Nanobody design against a putative pre-16S rRNA nuclease

Target, from a Chloroflexota bacterium: MRWLAVDPGDTYIGLAVSDPTGTVVRPLATLKHDSYAASAAKILKAAEEQLAQGIIVGLPLDEEGAVGPQARKASRLAEALRAVSALTIVLHDESLSSREAHRLRRAAGKKKRPRNNTEHAQAAAVILQSYLDEHTPTPTAR

Starting nanobody: DVQLQESGGGLVQAGGSLRLSCAASGSILSLEEIGWWRQAPGKEREFVARISSAGTIILADSVKGRFTISIDSAENTLALQMNRLKPEDTAVYYCFATFRGEYWGQGTQVTVSS

Folding the sequences together gives this model.
């Protein structure tokens, strides 16, 4: 199944895609976020151009696994996509490894700097790879 | 994990009606979306209808005006009311949901005879 993944940043939205088999991931693009409706329309257009059958929206839960302001924004973007698309829309929780890496950076006193355009698309690729690693079915033997 | 079980499939004459149900193992209102897909023999799986957790409904153009999707929160079931059925509606109908992943029912056969 071909997926388009979305990194739902405040100002910029990163995009990544998988190949038809769902095994090779590449960064695609970065979009400027506007209203949720306008951003959803841009994302859907990118998904159609890539022949994606589903869209994964990253869900940045807090360190306790709870829904914070960023997770609510991701959910609102997913709902905007659902309103205009028949494609499968999935929210994907970041792995414990991703949350642990973020926690370690904060404990070390490092702050997350604003991402450039390449970094947003790369973040979407990480989200997509994480989803595929957790949800890709084992191929049937033969 | 979400478990989905369809019921209500069967044989019906063209022009008739049929109601499909889908029971979910957890609260349906906790899901991100829940809906119906169908697959006719030798064809790709086709979207039919969906409800999101926010109550947003979308229907495929081929079923608009004939099919209605709804949630019964008291029974914790999803329903698909199919009216004015046509032979081209013949398919296996799958309940489908998302919650941090995809979940599929086993499918229920709907056969519309002319």
């Amino acid at each position: 199944m071909r997926w388009l993944a979305v990194d739902p940043g405040d100002t910029y939205i990163g995009l990544a895609v998988s190949d038809p088999t769902g095994t090779v991931v590449r960064p695609l693009a970065t979009l400027k976020h506007d209203s949720y409706a306008a951003s959803a329309a841009k994302i859907l257009k990118a998904a159609e151009e890539q022949l994606a059958q589903g869209i994964i929206v990253g869900l940045p839960l807090d360190e306790e696994g709870a829904v914070g302001p960023q997770a609510r924004k991701a959910s609102r973007l997913a709902e905007a996509l659902r309103a205009v698309s028949a494609l499968t829309i999935v929210l994907h929780d970041e792995s414990l490894s991703s949350r642990e890496a973020h926690r370690l950076r904060r404990a070390a006193g490092k702050k997350k700097r604003p991402r450039n355009n390449t970094e947003h698309a790369q973040a979407a690729a990480v989200i997509l790879q994480s989803y595929l690693d957790e949800h890709t079915p084992t191929p049937t033997a033969r | 994990d979400v478990q989905l079980q369809e019921s209500g499939g069967g044989l019906v004459q063209a022009g008739g009606s049929l109601r499909l149900s889908c029971a979910a193992s957890g609260s349906i209102l906790s899901l991100e979306e829940i809906g119906w897909w169908r697959q006719a023999p030798g064809k790709e799986r086709e979207f039919v209808a969906r409800i999101s957790s926010a109550g947003t409904i979308i229907l495929a153009d081929s079923v608009k005006g004939r099919f209605t999707i709804s949630i019964d929160s008291a029974e914790n079931t999803l329903a698909l009311q199919m009216n004015r059925l046509k032979p081209e509606d013949t398919a296996v109908y799958y309940c489908f949901a998302t919650f941090r992943g995809e979940y599929w029912g086993q499918g229920t056969q709907v056969t519309v005879s002319s």

The site ran from a target helix (Glu79 to Val84) through a loop into a strand (Thr88 to Leu91), and included Tyr131 and His135 on another helix. Mutations below are all in the nanobody, numbered sequentially rather than by an antibody scheme. All structures and binding effects were computed, not measured.

The first candidate combined Glu33→Gly in CDR1 with Gly101→Ile in CDR3, and predicted affinity fell sharply. Glu33 had formed a salt bridge with target Arg82, which glycine cannot do, while Gly101 had only grazed the target. No reliable binding pose emerged, and neither mutation could be singled out.

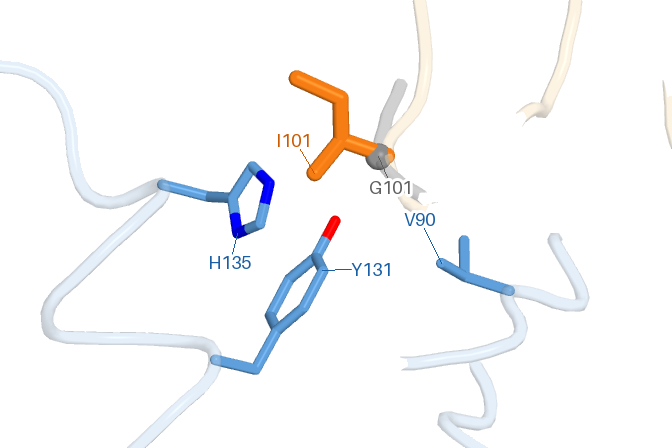
Gly101→Ile overlaid on the earlier pose near Val90, Tyr131 and His135, with the old side chain gray, the new orange and target residues blue. Throughout, dashed lines are the polar contacts of just the one model drawn; some don't hold up in repeat predictions, and the text doesn't count them.

Ser52→Arg in CDR2 with Glu102→Leu in CDR3 also lowered predicted affinity greatly. Ser52 had hydrogen-bonded to target Glu79, and Glu102 had rested against target Trp3 and Thr88. The model could not place this candidate convincingly.

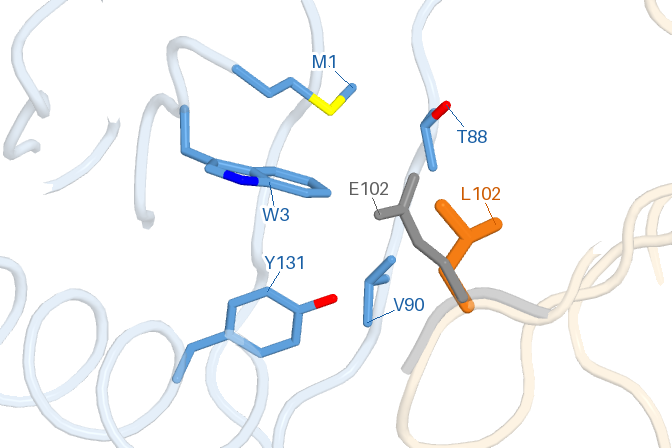
Glu102→Leu overlaid on the earlier pose near target Trp3 and Thr88.

Ala54→Lys, in CDR2, brought a steep fall in predicted affinity and no trustworthy pose. Alanine had sat against target Glu79. Lysine offered a complementary charge but may have been too long for that spot.

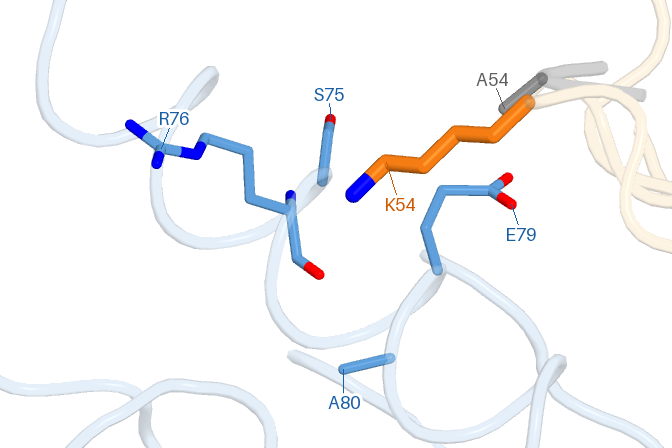
Ala54→Lys overlaid on the earlier pose near target Arg76 and Glu79.

With Glu32→Asp in CDR1 and Glu102→Asp, predicted affinity dropped heavily and the pose became uncertain. Glu32 had made a salt bridge with target Arg82 and a hydrogen bond to the Leu91 backbone. Both mutations preserved charge, so lost reach at either position was a possible cause.

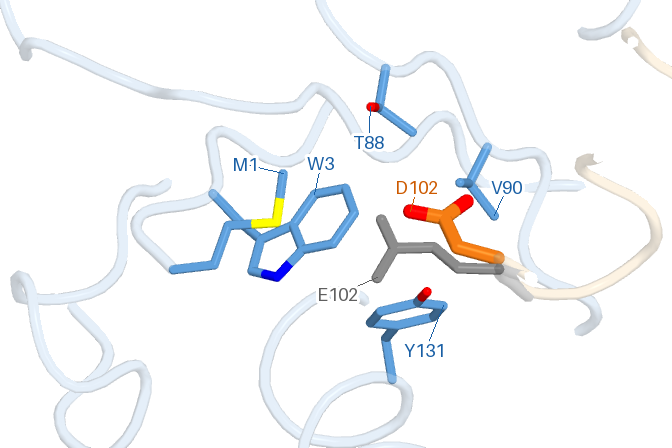
Glu102→Asp overlaid on the earlier pose near target Trp3 and Thr88.

Gly101→Thr raised predicted affinity. Where glycine had hardly engaged the target, threonine hydrogen-bonded to Tyr131 and packed against His135. This apparently outweighed losing the Arg100 backbone bond to target His135 and the Glu102 contact with target Trp3. The candidate became the working design.

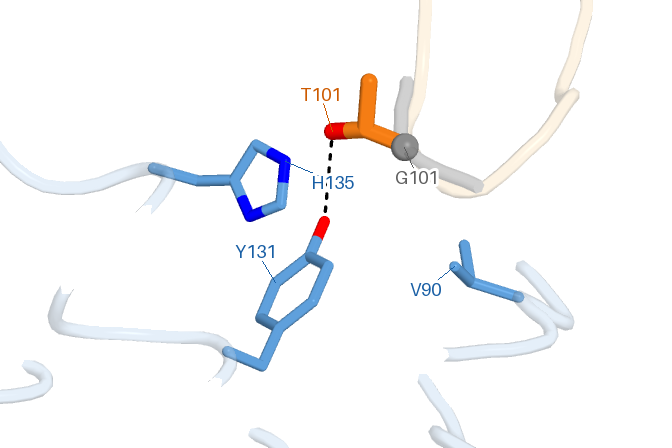
Gly101→Thr near target Val90, Tyr131 and His135.

Glu32→Gln came next, and predicted affinity fell a long way. The salt bridge to target Arg82 became a neutral hydrogen bond, although Gln32 bonded to the target's Leu91 backbone and Glu33 to its Ile89 backbone. Losing the charge pair may have been costly in this setting.

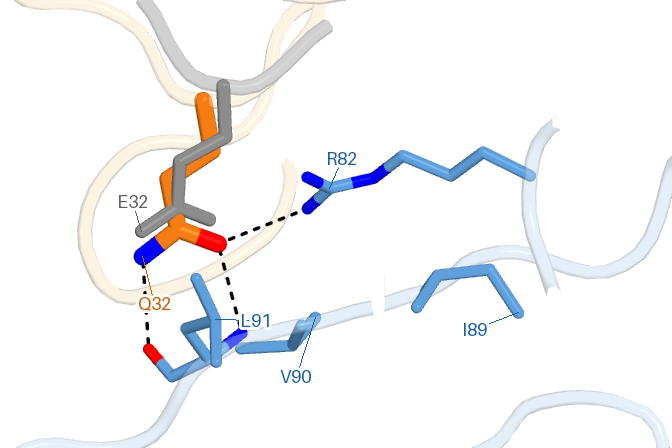
Glu32→Gln near target Arg82 and Leu91.

Arg100→Gly, in CDR3, lowered predicted affinity. Arginine had packed against target Leu59, whereas glycine only brushed Val90, Leu91, Tyr131 and His135. Glycine may also have loosened the loop.

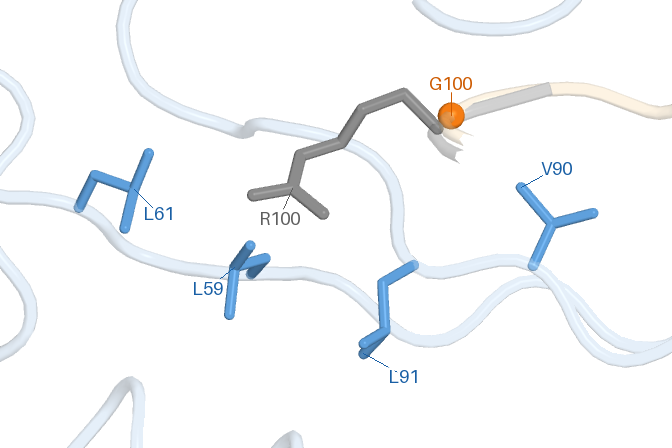
Arg100→Gly near target Leu59, Val90 and Leu91.

Pairing Ile58→Trp in CDR2 with Arg100→Leu cut predicted affinity severely. Ile58 had touched target Ala83, and Arg100 target Leu59. Tryptophan's bulk or the loss of arginine could have been responsible, but no dependable pose was available to tell.

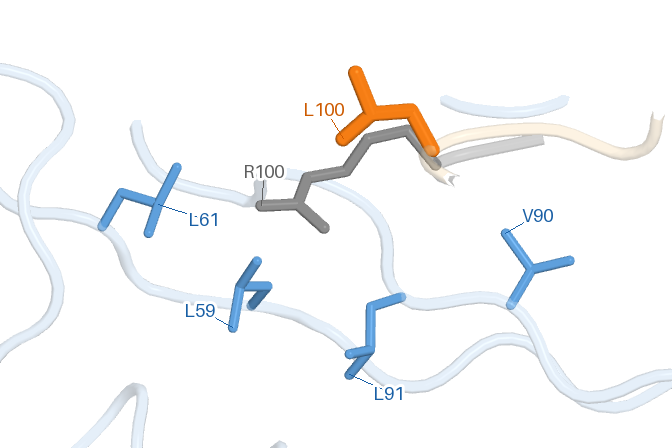
Arg100→Leu overlaid on the earlier pose near target Leu59 and Leu61.

Ser52→Thr produced a large fall in predicted affinity and left the pose in doubt. Threonine retained a hydroxyl like the one that had bonded to target Glu79, so its extra methyl group was the likely difficulty.

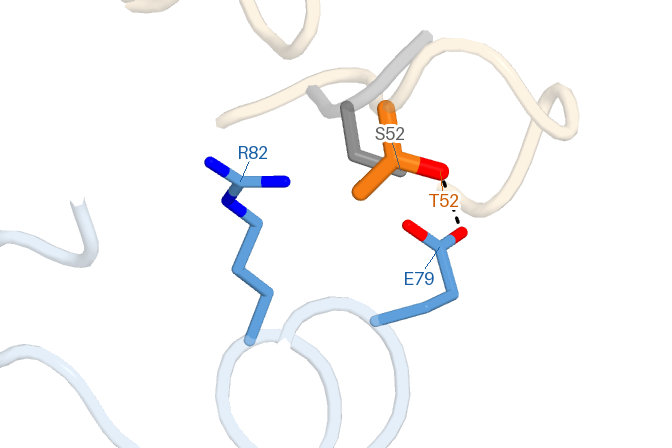
Ser52→Thr near target Glu79 and Arg82.

When Glu32→Gln was combined with Ile58→Leu, predicted affinity rose. Gln32 again traded the salt bridge for hydrogen bonds to target Arg82 and the Leu91 backbone. Leu58 lay against target Val84, Ser85 and Ala86, whereas isoleucine had met Ala83. Elsewhere, Thr56 gained packing on target Arg82 as Glu33 lost it, and Arg100 recovered its backbone bond to target His135.

Only Leu58 separated this candidate from Glu32→Gln alone, so it accounted for the reversal, perhaps by fitting the helix end better. Whether glutamine helped alongside it remained unknown. Both mutations entered the working design.

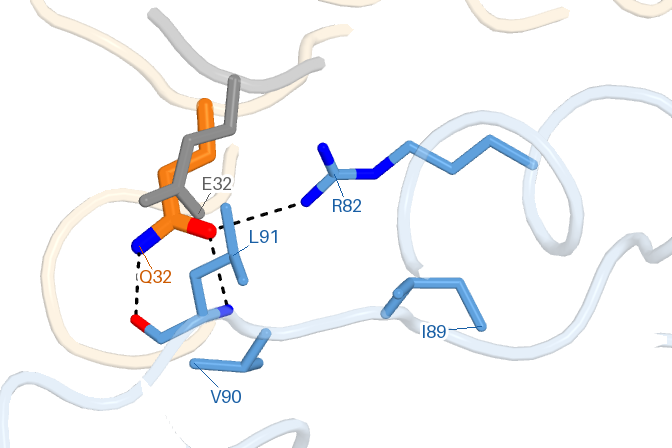
Glu32→Gln near target Arg82, Ile89, Val90 and Leu91.

Thr56→Arg in CDR2 with Arg100→Tyr sent predicted affinity far down, with no credible pose. Thr56 had hydrogen-bonded to target Glu79 and packed on Arg82 and Ala83, while Arg100 had held target His135 through its backbone. An arginine beside target Arg82 might have been repelled, but neither mutation was tested alone.

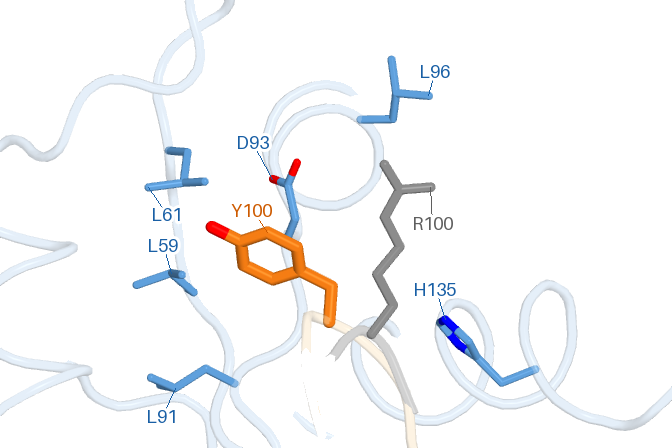
Arg100→Tyr near target Leu59, Leu91 and His135.

Ser52→Thr was retried on the new working design, and predicted affinity again fell sharply. This time threonine kept the bond to target Glu79 and packed on Glu79 and Arg82, while Glu102 gained a bond to target Thr88. However, Ala54 lost its packing on Glu79 and Thr56 its packing on Arg82, suggesting that the methyl group displaced its CDR2 neighbors.

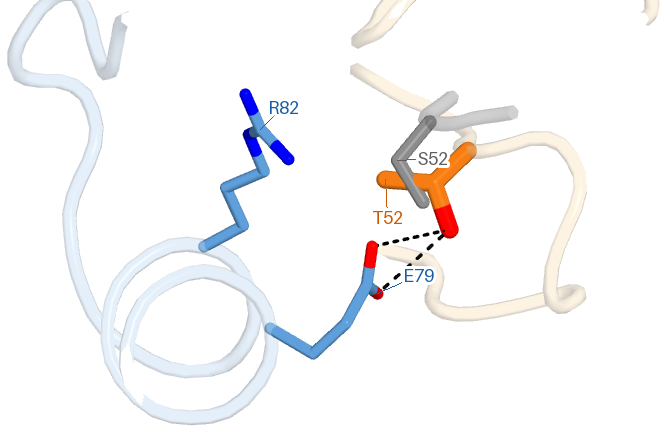
Ser52→Thr beside target Glu79 and Arg82.

Arg50→Tyr, in CDR2, reduced predicted affinity drastically and gave no reliable pose. Arginine had hydrogen-bonded to the backbone of target Arg82, Ser85 and Leu87. Its guanidinium group suits the carbonyls exposed at a helix end, a network that tyrosine's hydroxyl probably could not reproduce.

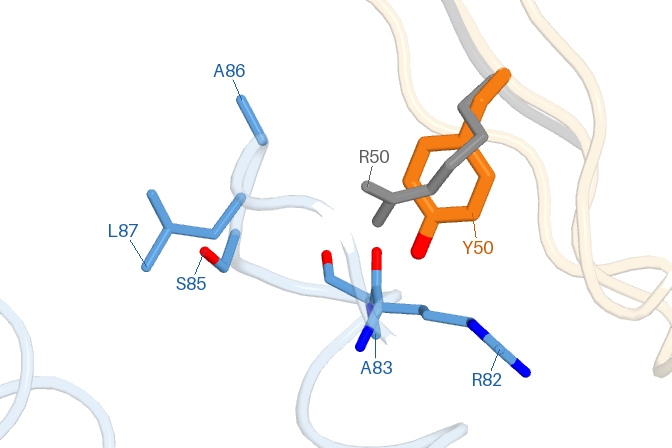
Arg50→Tyr overlaid on the earlier pose near target Arg82, Ser85 and Leu87.

Ser52→Arg on its own caused a large drop in predicted affinity, and the pose was again unresolved. Although arginine could in principle replace serine's bond to target Glu79 with a salt bridge, this result and those for threonine pointed to a lack of room.

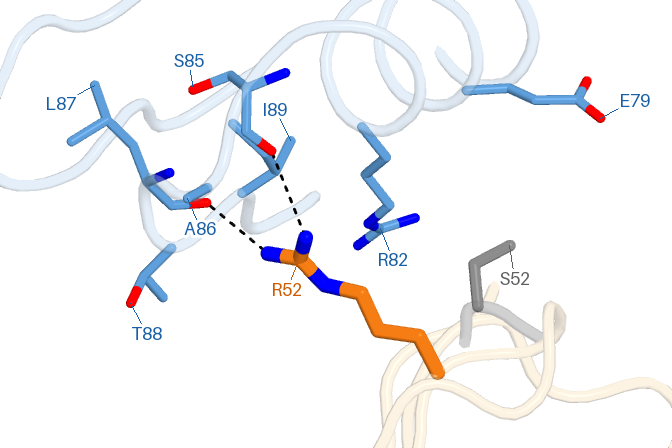
Ser52→Arg near target Glu79 and Arg82.

With Phe96→His, in CDR3, predicted affinity rose. Phenylalanine had touched target Thr88 in the starting design but no longer held a stable contact. Histidine restored that packing, perhaps because a smaller, more polar ring suited a threonine neighbor. The mutation was kept.

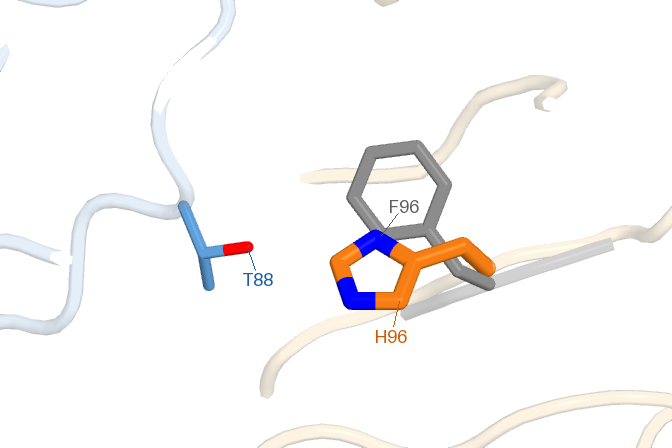
Phe96→His beside target Thr88.

That candidate was the best overall, carrying Glu32→Gln, Ile58→Leu, Phe96→His and Gly101→Thr. Its predicted affinity was far above the starting design's, and its interface was modelled with confidence.

Final nanobody: DVQLQESGGGLVQAGGSLRLSCAASGSILSLQEIGWWRQAPGKEREFVARISSAGTILLADSVKGRFTISIDSAENTLALQMNRLKPEDTAVYYCHATFRTEYWGQGTQVTVSS

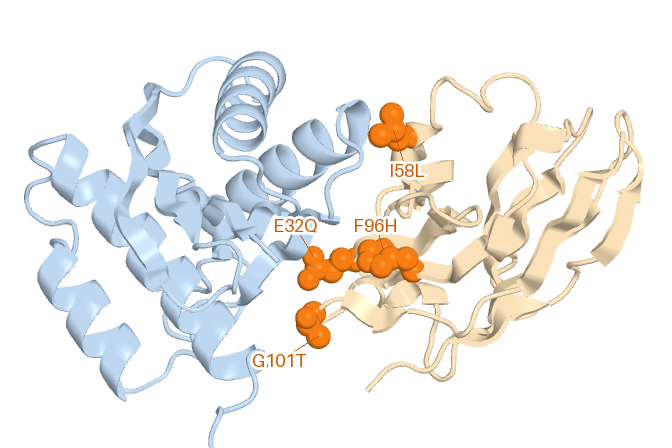
The final complex, with the target pale blue, the nanobody pale orange and side chains that differ from the start as orange spheres.

For this target, the predictions favored Arg50 against the backbone at the helix end, and the small Ser52, Ala54 and Thr56 around target Glu79. Target Arg82 was met by an acid at nanobody position 33 and a hydrogen-bonding side chain at 32, where glutamine was favored only together with Leu58 against target Val84 and Ser85. Along the target strand, His96 packed on Thr88 and Thr98 on Val90, while Phe47 covered the preceding Ala86. A small hydroxyl-bearing residue at nanobody position 101 suited target Tyr131 and His135, with arginine retained at 100.

The predictions disfavored enlarging positions 52 or 54, even with a charge complementary to target Glu79, as well as tyrosine at 50, glycine at 100 and glutamine at 32 without Leu58. Mutations that lost only in pairs remained individually unresolved.